# A nanobody against a Caudoviricetes kinase

The target is a kinase from an unclassified Caudoviricetes virus, possibly just one domain of it.

Target sequence: MNMFTTKDTTFAMMVGLPGSGKSTYAMAVLEQNPEMVYISTDALVQERADALGLTYDDVWPDYIAEATKLCNEAFAAARKAGAPILWDQTNLGVKKRRGLLSQVPKSYTTVALYFEVDEELRQQRIANRPGKTIPEHIDRSMVASYVRPSHEEGFDMLVDVVGVMNYLVPA

Starting nanobody, numbered sequentially along the chain: QVQLQESGGGLVQPGGSLRLSCAASGDTLSSWNDGWYRQSPGKQRELVATINTYGRINHVYSVKGRFTISRENAKNAWYLQMNSLKPEDTGVYYCHARRIVPPASWGQGTQVTVSS

Here is the predicted structure of the unmutated complex.
Amino acid sequence: MNMFTTKDTTFAMMVGLPGSGKSTYAMAVLEQNPEMVYISTDALVQERADALGLTYDDVWPDYIAEATKLCNEAFAAARKAGAPILWDQTNLGVKKRRGLLSQVPKSYTTVALYFEVDEELRQQRIANRPGKTIPEHIDRSMVASYVRPSHEEGFDMLVDVVGVMNYLVPA
Amino acid sequence: QVQLQESGGGLVQPGGSLRLSCAASGDTLSSWNDGWYRQSPGKQRELVATINTYGRINHVYSVKGRFTISRENAKNAWYLQMNSLKPEDTGVYYCHARRIVPPASWGQGTQVTVSS
């Protein structure tokens, strides 16, 4: 697997619909970048579900507010320390991404890691995830909201993650 | 905060074995991804092996089949069994505990020396 690696002071924002492969890629990046701070409410909810022997859906209603608070605190601490950051939240539209980028210190190199996959494959992945469901109308709203990241938003770099991986590992 | 302490390093001949242990203490929370990294003089620290909460294991290619990572949740400990050791495995081995939310924790390191 071709993996993103960073030296220092990188803010990498992951942008992709559910089922686009973000979590698998995040694990590979974090293994190669042990100092990198991972910010993901989904990962926190899943971590708690695993610890309790429950599913994501079982835990989410009671824990999401705390998970969000912990992520906000981790983001603040990472910015203060100048630590590299991997941001794995649902930021599909330009307005929300611009708002987040405005909170990132100028000392950071900002990277958009975007994940665009075949819709049939994405739907298959969503349908096959035990204990983590997405109502169809919510998924359609996410699809409609998705805008590919662009340099005009303020990113220093854009990476087509799936495109790069398809090039290196042909079907 | 979680504090990590490695043990089990030492001097061993090529082909020998060592077992490293990482003990976690302090404000001990379930780790999401536990691992071992190593650093040889003059080189960058590199991944050796990780084990996540689902039991998925990843090894760097050079140690695959020779090293085994395992975890004992009841003791807040994980281990690196190193067999068929080679001189290129020489270095300081660090354990690492990643939680989803910081801080991630490092041990102080334990020296492994493989020489005749």

All structures and binding outcomes here come from computation, and none has been measured.

## CDR3 and CDR2 contacts

Q: What does the replacement I100H do in the binder's CDR3?

A: The modelled interface deteriorates. Like isoleucine, histidine lies against the target's Tyr38, Ala43, Leu44 and Glu47, but binder Trp32 loses contact with Tyr38. A polar ring may suit this largely nonpolar patch less well. The starting sequence remains the working design.

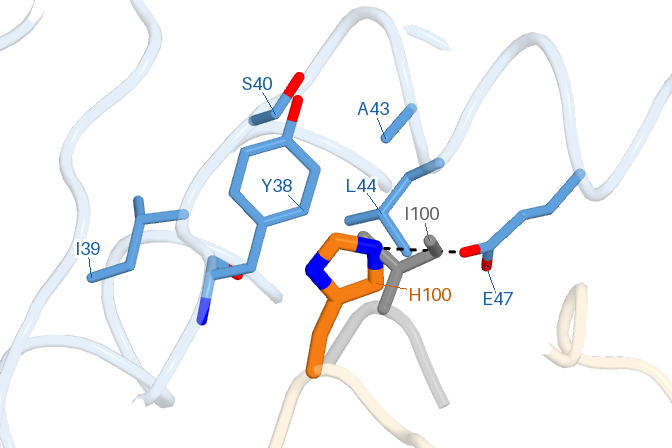
Replacement I100H near Tyr38, Ala43, Leu44 and Glu47, with the old side chain gray, the new one orange and target residues blue. Only one of the repeated predictions is pictured each time, with dashes for its possible hydrogen bonds; some don't hold up in repeat predictions, and the text doesn't count them.

Q: How does R98S, also in CDR3, fare?

A: The calculation strongly disfavors it. Binder Arg98 donates hydrogen bonds to the target backbone at Leu30, Asn33, Pro34 and Met36. Serine is probably too short to span these carbonyls, and the model cannot place this design reliably.

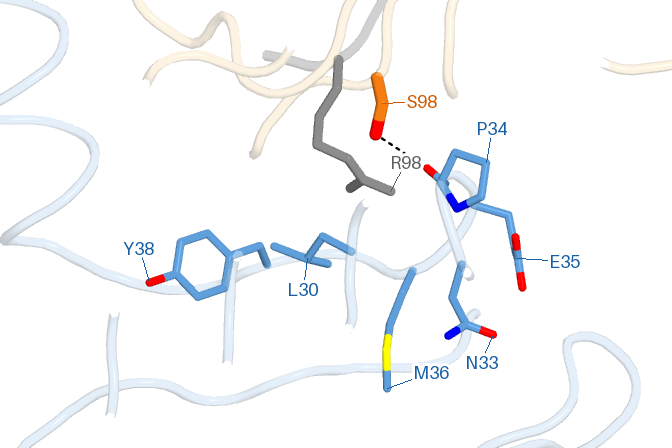
Replacement R98S beside target Leu30, Asn33, Pro34 and Met36.

Q: What happens with T50S in CDR2?

A: It is predicted to be harmless, though no gain. Both side chains hydrogen-bond to target Glu31, suggesting that the hydroxyl matters more than threonine's methyl group. The working design keeps Thr50.

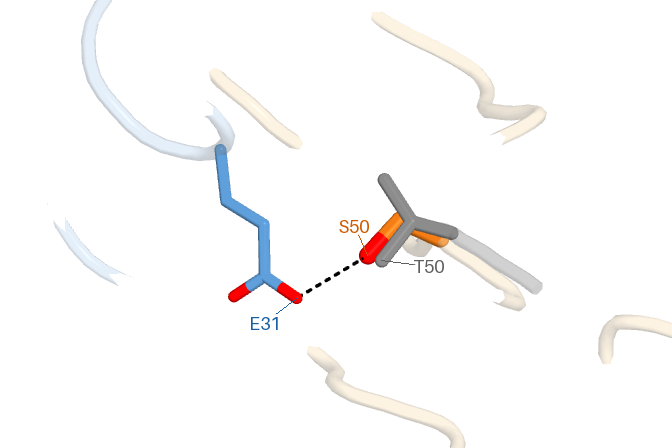
Replacement T50S beside target Glu31.

Q: What about R98M in CDR3?

A: This design underperforms badly in silico, and its binding position is uncertain. Methionine is long and flexible but cannot donate arginine's side-chain hydrogen bonds to the target backbone, so length alone seems insufficient.

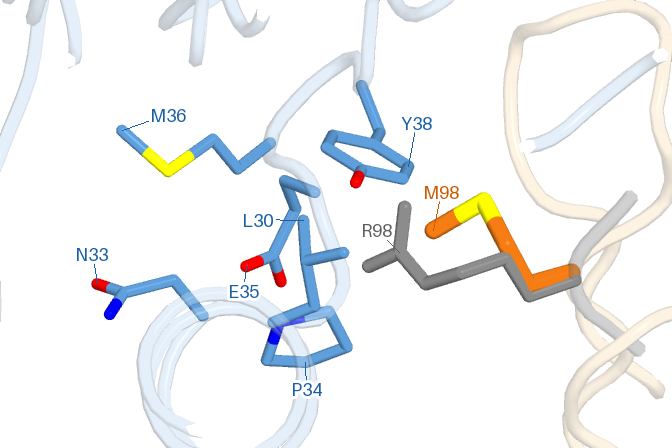
Replacement R98M, laid onto the earlier design's pose, near target Leu30, Asn33, Pro34 and Met36.

Q: Further along CDR3, what does P103F do?

A: The modelled interface improves. Proline has no lasting contact with the target, whereas phenylalanine reaches its Ala74. Binder Val101 now meets target Tyr38, and binder Pro102 forms a backbone-to-backbone hydrogen bond with it. In exchange, binder Ile100 leaves target Tyr38 and Ala43, and binder Arg98 loses its bond to target Asn33. The added nonpolar contact and resettled loop may both contribute. This becomes the working design.

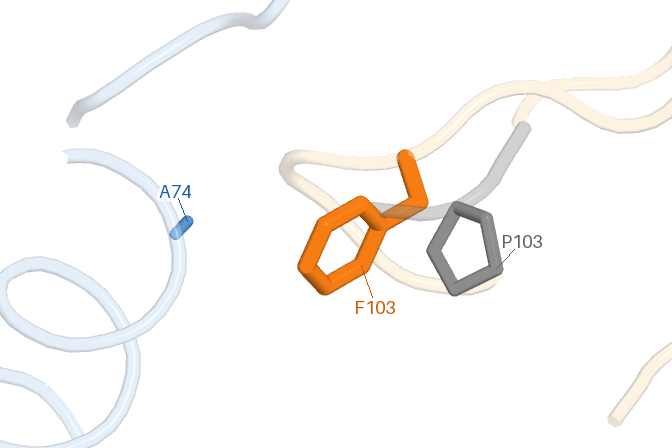
Replacement P103F beside target Ala74.

## CDR1 and CDR2 contacts

Q: How does the design with W32M in CDR1 compare?

A: It is predicted to be very harmful. The binder's tryptophan covers target Met27, Leu30 and Tyr38, while methionine only grazes target Glu47. The CDR3 contacts that came with P103F also disappear. The broad ring probably fills this hydrophobic surface as a slim chain cannot.

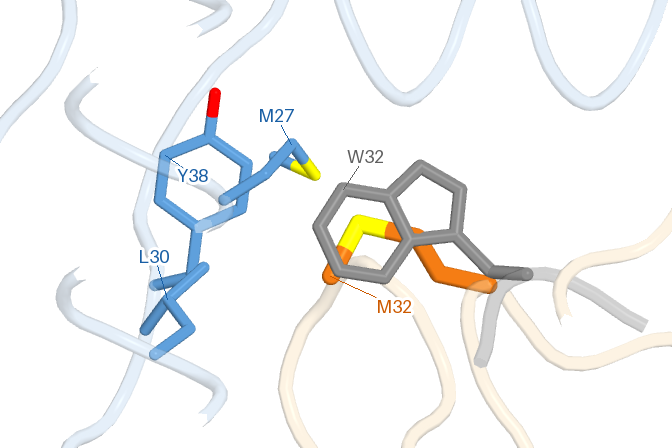
Replacement W32M near target Met27, Leu30 and Tyr38.

Q: What is the effect of Y54R in CDR2?

A: The calculation disfavors it. Tyrosine makes only marginal contact with target Asp50 in the working design, and arginine forms a salt bridge there. However, binder Val101 loses target Tyr38 and Leu44, and binder Pro102 loses its backbone bond to Tyr38. The charge pair and some regained CDR3 contacts apparently fail to compensate.

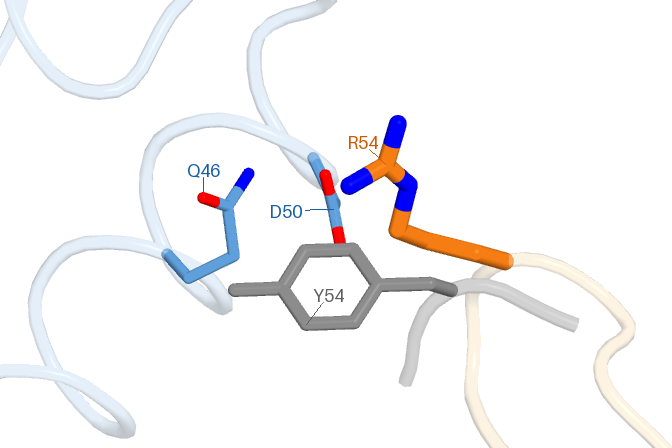
Replacement Y54R near target Gln46 and Asp50, with the old binder laid onto the new pose.

Q: And S30P in CDR1?

A: It underperforms in silico. Proline sits against target Glu47, which serine only brushes, but the binder shifts, and its Val101 and Pro102 lose the same contacts as with Y54R. Proline's constrained backbone may be responsible.

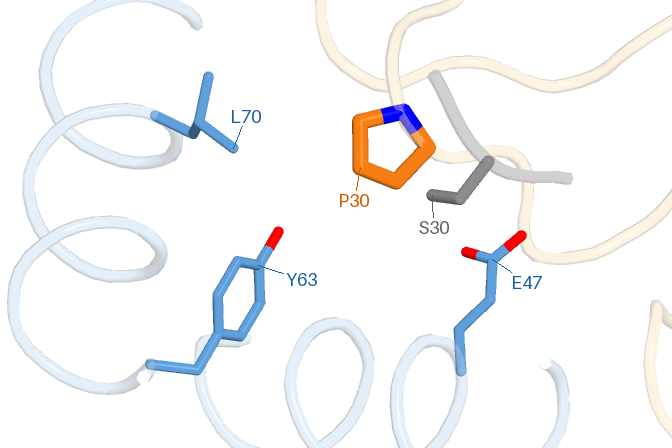
Replacement S30P near target Glu47, Tyr63 and Leu70, with the old binder laid onto the new pose.

Q: What follows from T53S in CDR2?

A: The modelled interface deteriorates sharply. Neither side chain makes consistent contact with the target, although distant binder Pro102 loses target Ala74 and its bond to target Tyr38. The contacts do not explain so large an effect. The working design still carries only P103F.

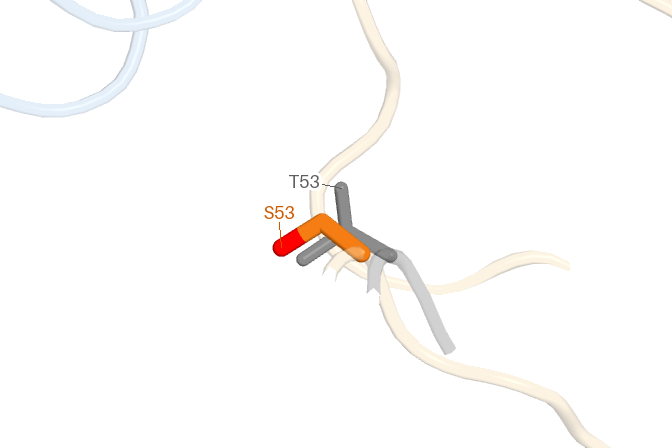
Replacement T53S, with no target residue close enough to draw.

## The CDR3 loop

Q: How does F103D perform?

A: It is predicted to be harmful. Aspartate gives up phenylalanine's contact with target Ala74 and finds no stable partner. Binder Val101 and Pro102 lose target Tyr38, and binder His96 loses a hydrogen bond to target Pro34. A small charged group seems poorly matched to this nonpolar surface.

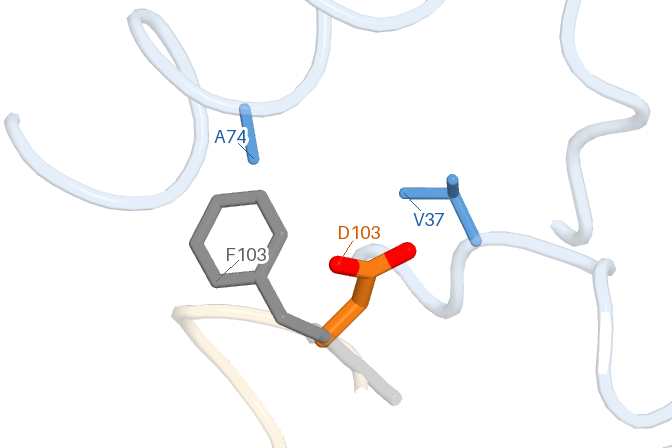
Replacement F103D near target Val37 and Ala74.

Q: What does P102E do next door?

A: It outperforms the working design by a wide margin in silico. Proline touches target Ala74 and bonds to the backbone of target Tyr38, whereas glutamate merely skims target Val37. The binder shifts: its Arg98 regains bonds to target Leu30 and Asn33, and its Ile100 returns to Tyr38, while its Phe103 leaves Ala74. Glutamate's own contacts do not explain the gain; removing proline may let the loop settle better. The working design is now P102E/P103F.

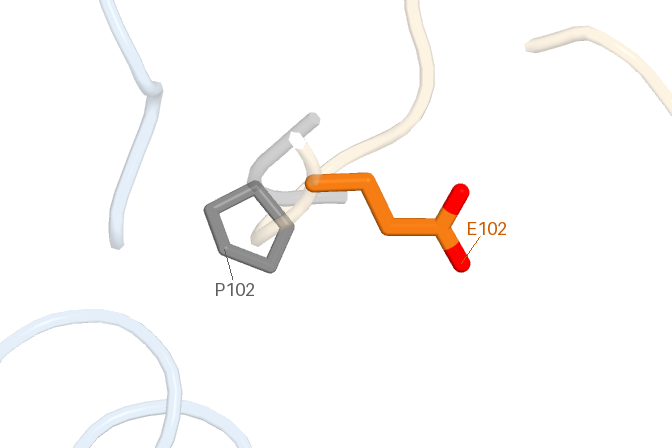
Replacement P102E, with the old binder laid onto the new pose and no target residue close enough to draw.

Q: What becomes of the design with R98Y?

A: It is heavily disfavored by the calculation, which finds no dependable placement for it. Tyrosine's rigid ring and lone hydroxyl probably cannot reproduce arginine's bonds to the target backbone at Leu30, Asn33, Pro34 and Met36. Serine and methionine lack that spread of donors too.

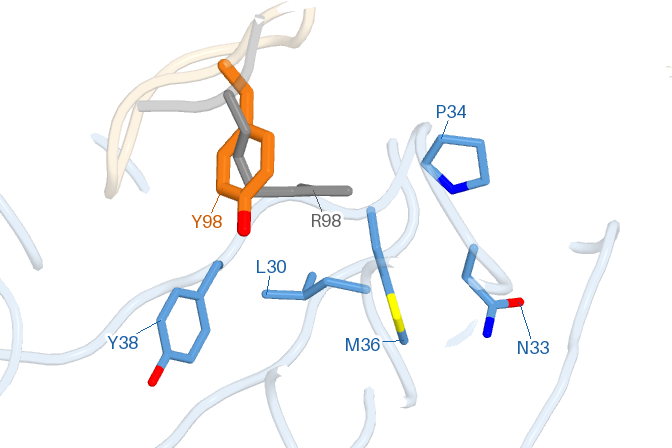
Replacement R98Y near target Leu30, Asn33, Pro34 and Met36.

Q: How does V101A affect the design?

A: The modelled interface is essentially unchanged. Binder Val101 now bonds backbone-to-backbone with target Tyr38 and touches target Leu44, Leu70, Cys71 and Ala74. Alanine keeps only the bond and the Cys71 contact, suggesting that the backbone matters more here than side-chain bulk. The working design retains valine.

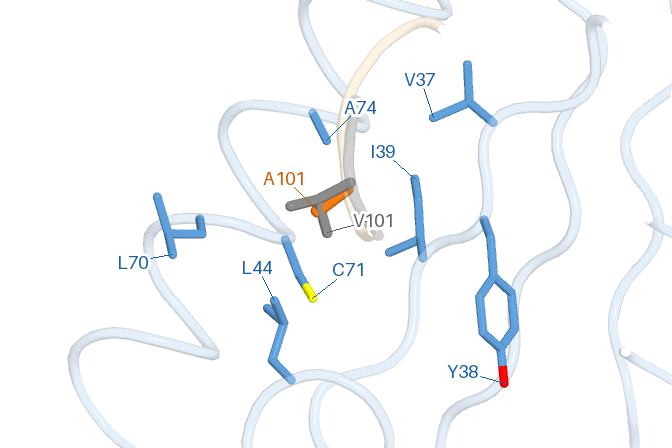
Replacement V101A among target Tyr38, Leu44, Leu70, Cys71 and Ala74.

## Positions facing the target's helices

Q: What does S30R do in CDR1?

A: It is predicted to be helpful. Where serine hardly reaches target Glu47, arginine lies along it and forms a salt bridge, and binder Arg98 adds contact with target Pro34. No contacts are lost elsewhere, unlike with Y54R, which may be why this charge pair pays off. The replacement joins the working design.

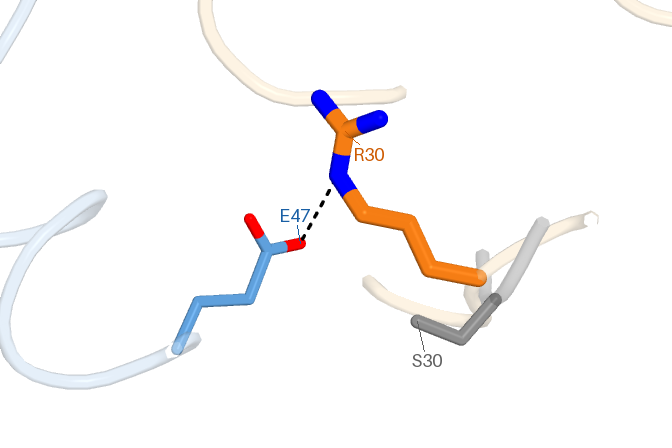
Replacement S30R beside target Glu47.

Q: What about R30I at the same position?

A: This design underperforms in silico. Isoleucine has no persistent target contact, so the salt bridge to target Glu47 goes, as does binder Arg98's added contact with target Pro34. Binder Leu47 newly touches target Glu31, apparently without making up the loss. Reach and positive charge seem to be what position 30 rewards.

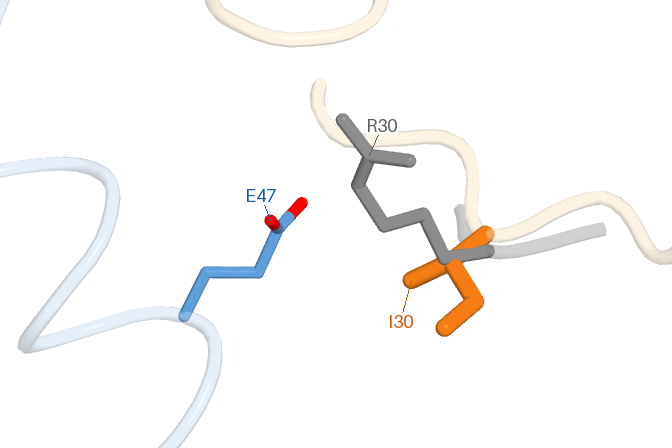
Replacement R30I near target Glu47.

Q: How does F103E fare in CDR3?

A: The calculation disfavors it by a large margin. Binder Phe103 now nestles among target Val37, Ala77, Ala78, Ala81 and Ala83, and glutamate keeps only Val37. Binder Asn58 also loses its close fit against target Glu31. As with aspartate, a likely cause is trading a hydrophobic ring for a charge.

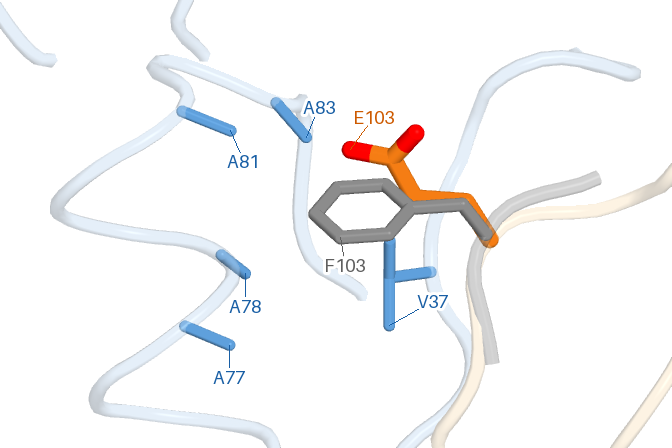
Replacement F103E near target Val37, Ala77, Ala78, Ala81 and Ala83.

## The whole interface

The best design carries S30R/P102E/P103F. It far outperforms the starting nanobody in silico, and its interface is predicted with confidence.

Its sequence is: QVQLQESGGGLVQPGGSLRLSCAASGDTLRSWNDGWYRQSPGKQRELVATINTYGRINHVYSVKGRFTISRENAKNAWYLQMNSLKPEDTGVYYCHARRIVEFASWGQGTQVTVSS

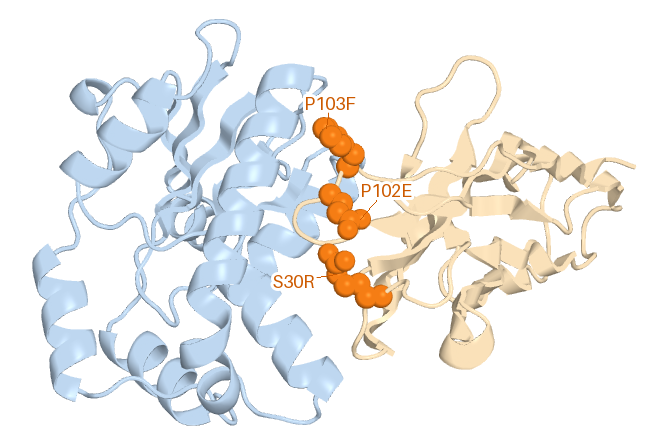
The final complex, with the target pale blue, the binder pale orange and the side chains that differ from the start as orange spheres.

The predictions favor a binder anchored by Arg98, which bonds to the target backbone from Leu30 to Met36, and Trp32, which covers target Met27, Leu30 and Tyr38. They also favor hydrophobic side chains in CDR3: Ile100 against target Tyr38 and Leu44, and Phe103 on the target's alanine-rich patch beside Val37. At the binder's position 30 they prefer arginine, paired with target Glu47, and at 102 glutamate over proline, perhaps for loop shape.

The calculation tolerates serine at binder position 50, which keeps the bond to target Glu31, and alanine at 101, which keeps the backbone bond to target Tyr38. It disfavors every replacement tried for binder Arg98 and Trp32, along with acidic residues at 103, histidine at 100, and proline or isoleucine at 30. It also prefers keeping the binder's Thr53 and Tyr54, so neither a conservative replacement away from the target nor a new salt bridge should be assumed safe.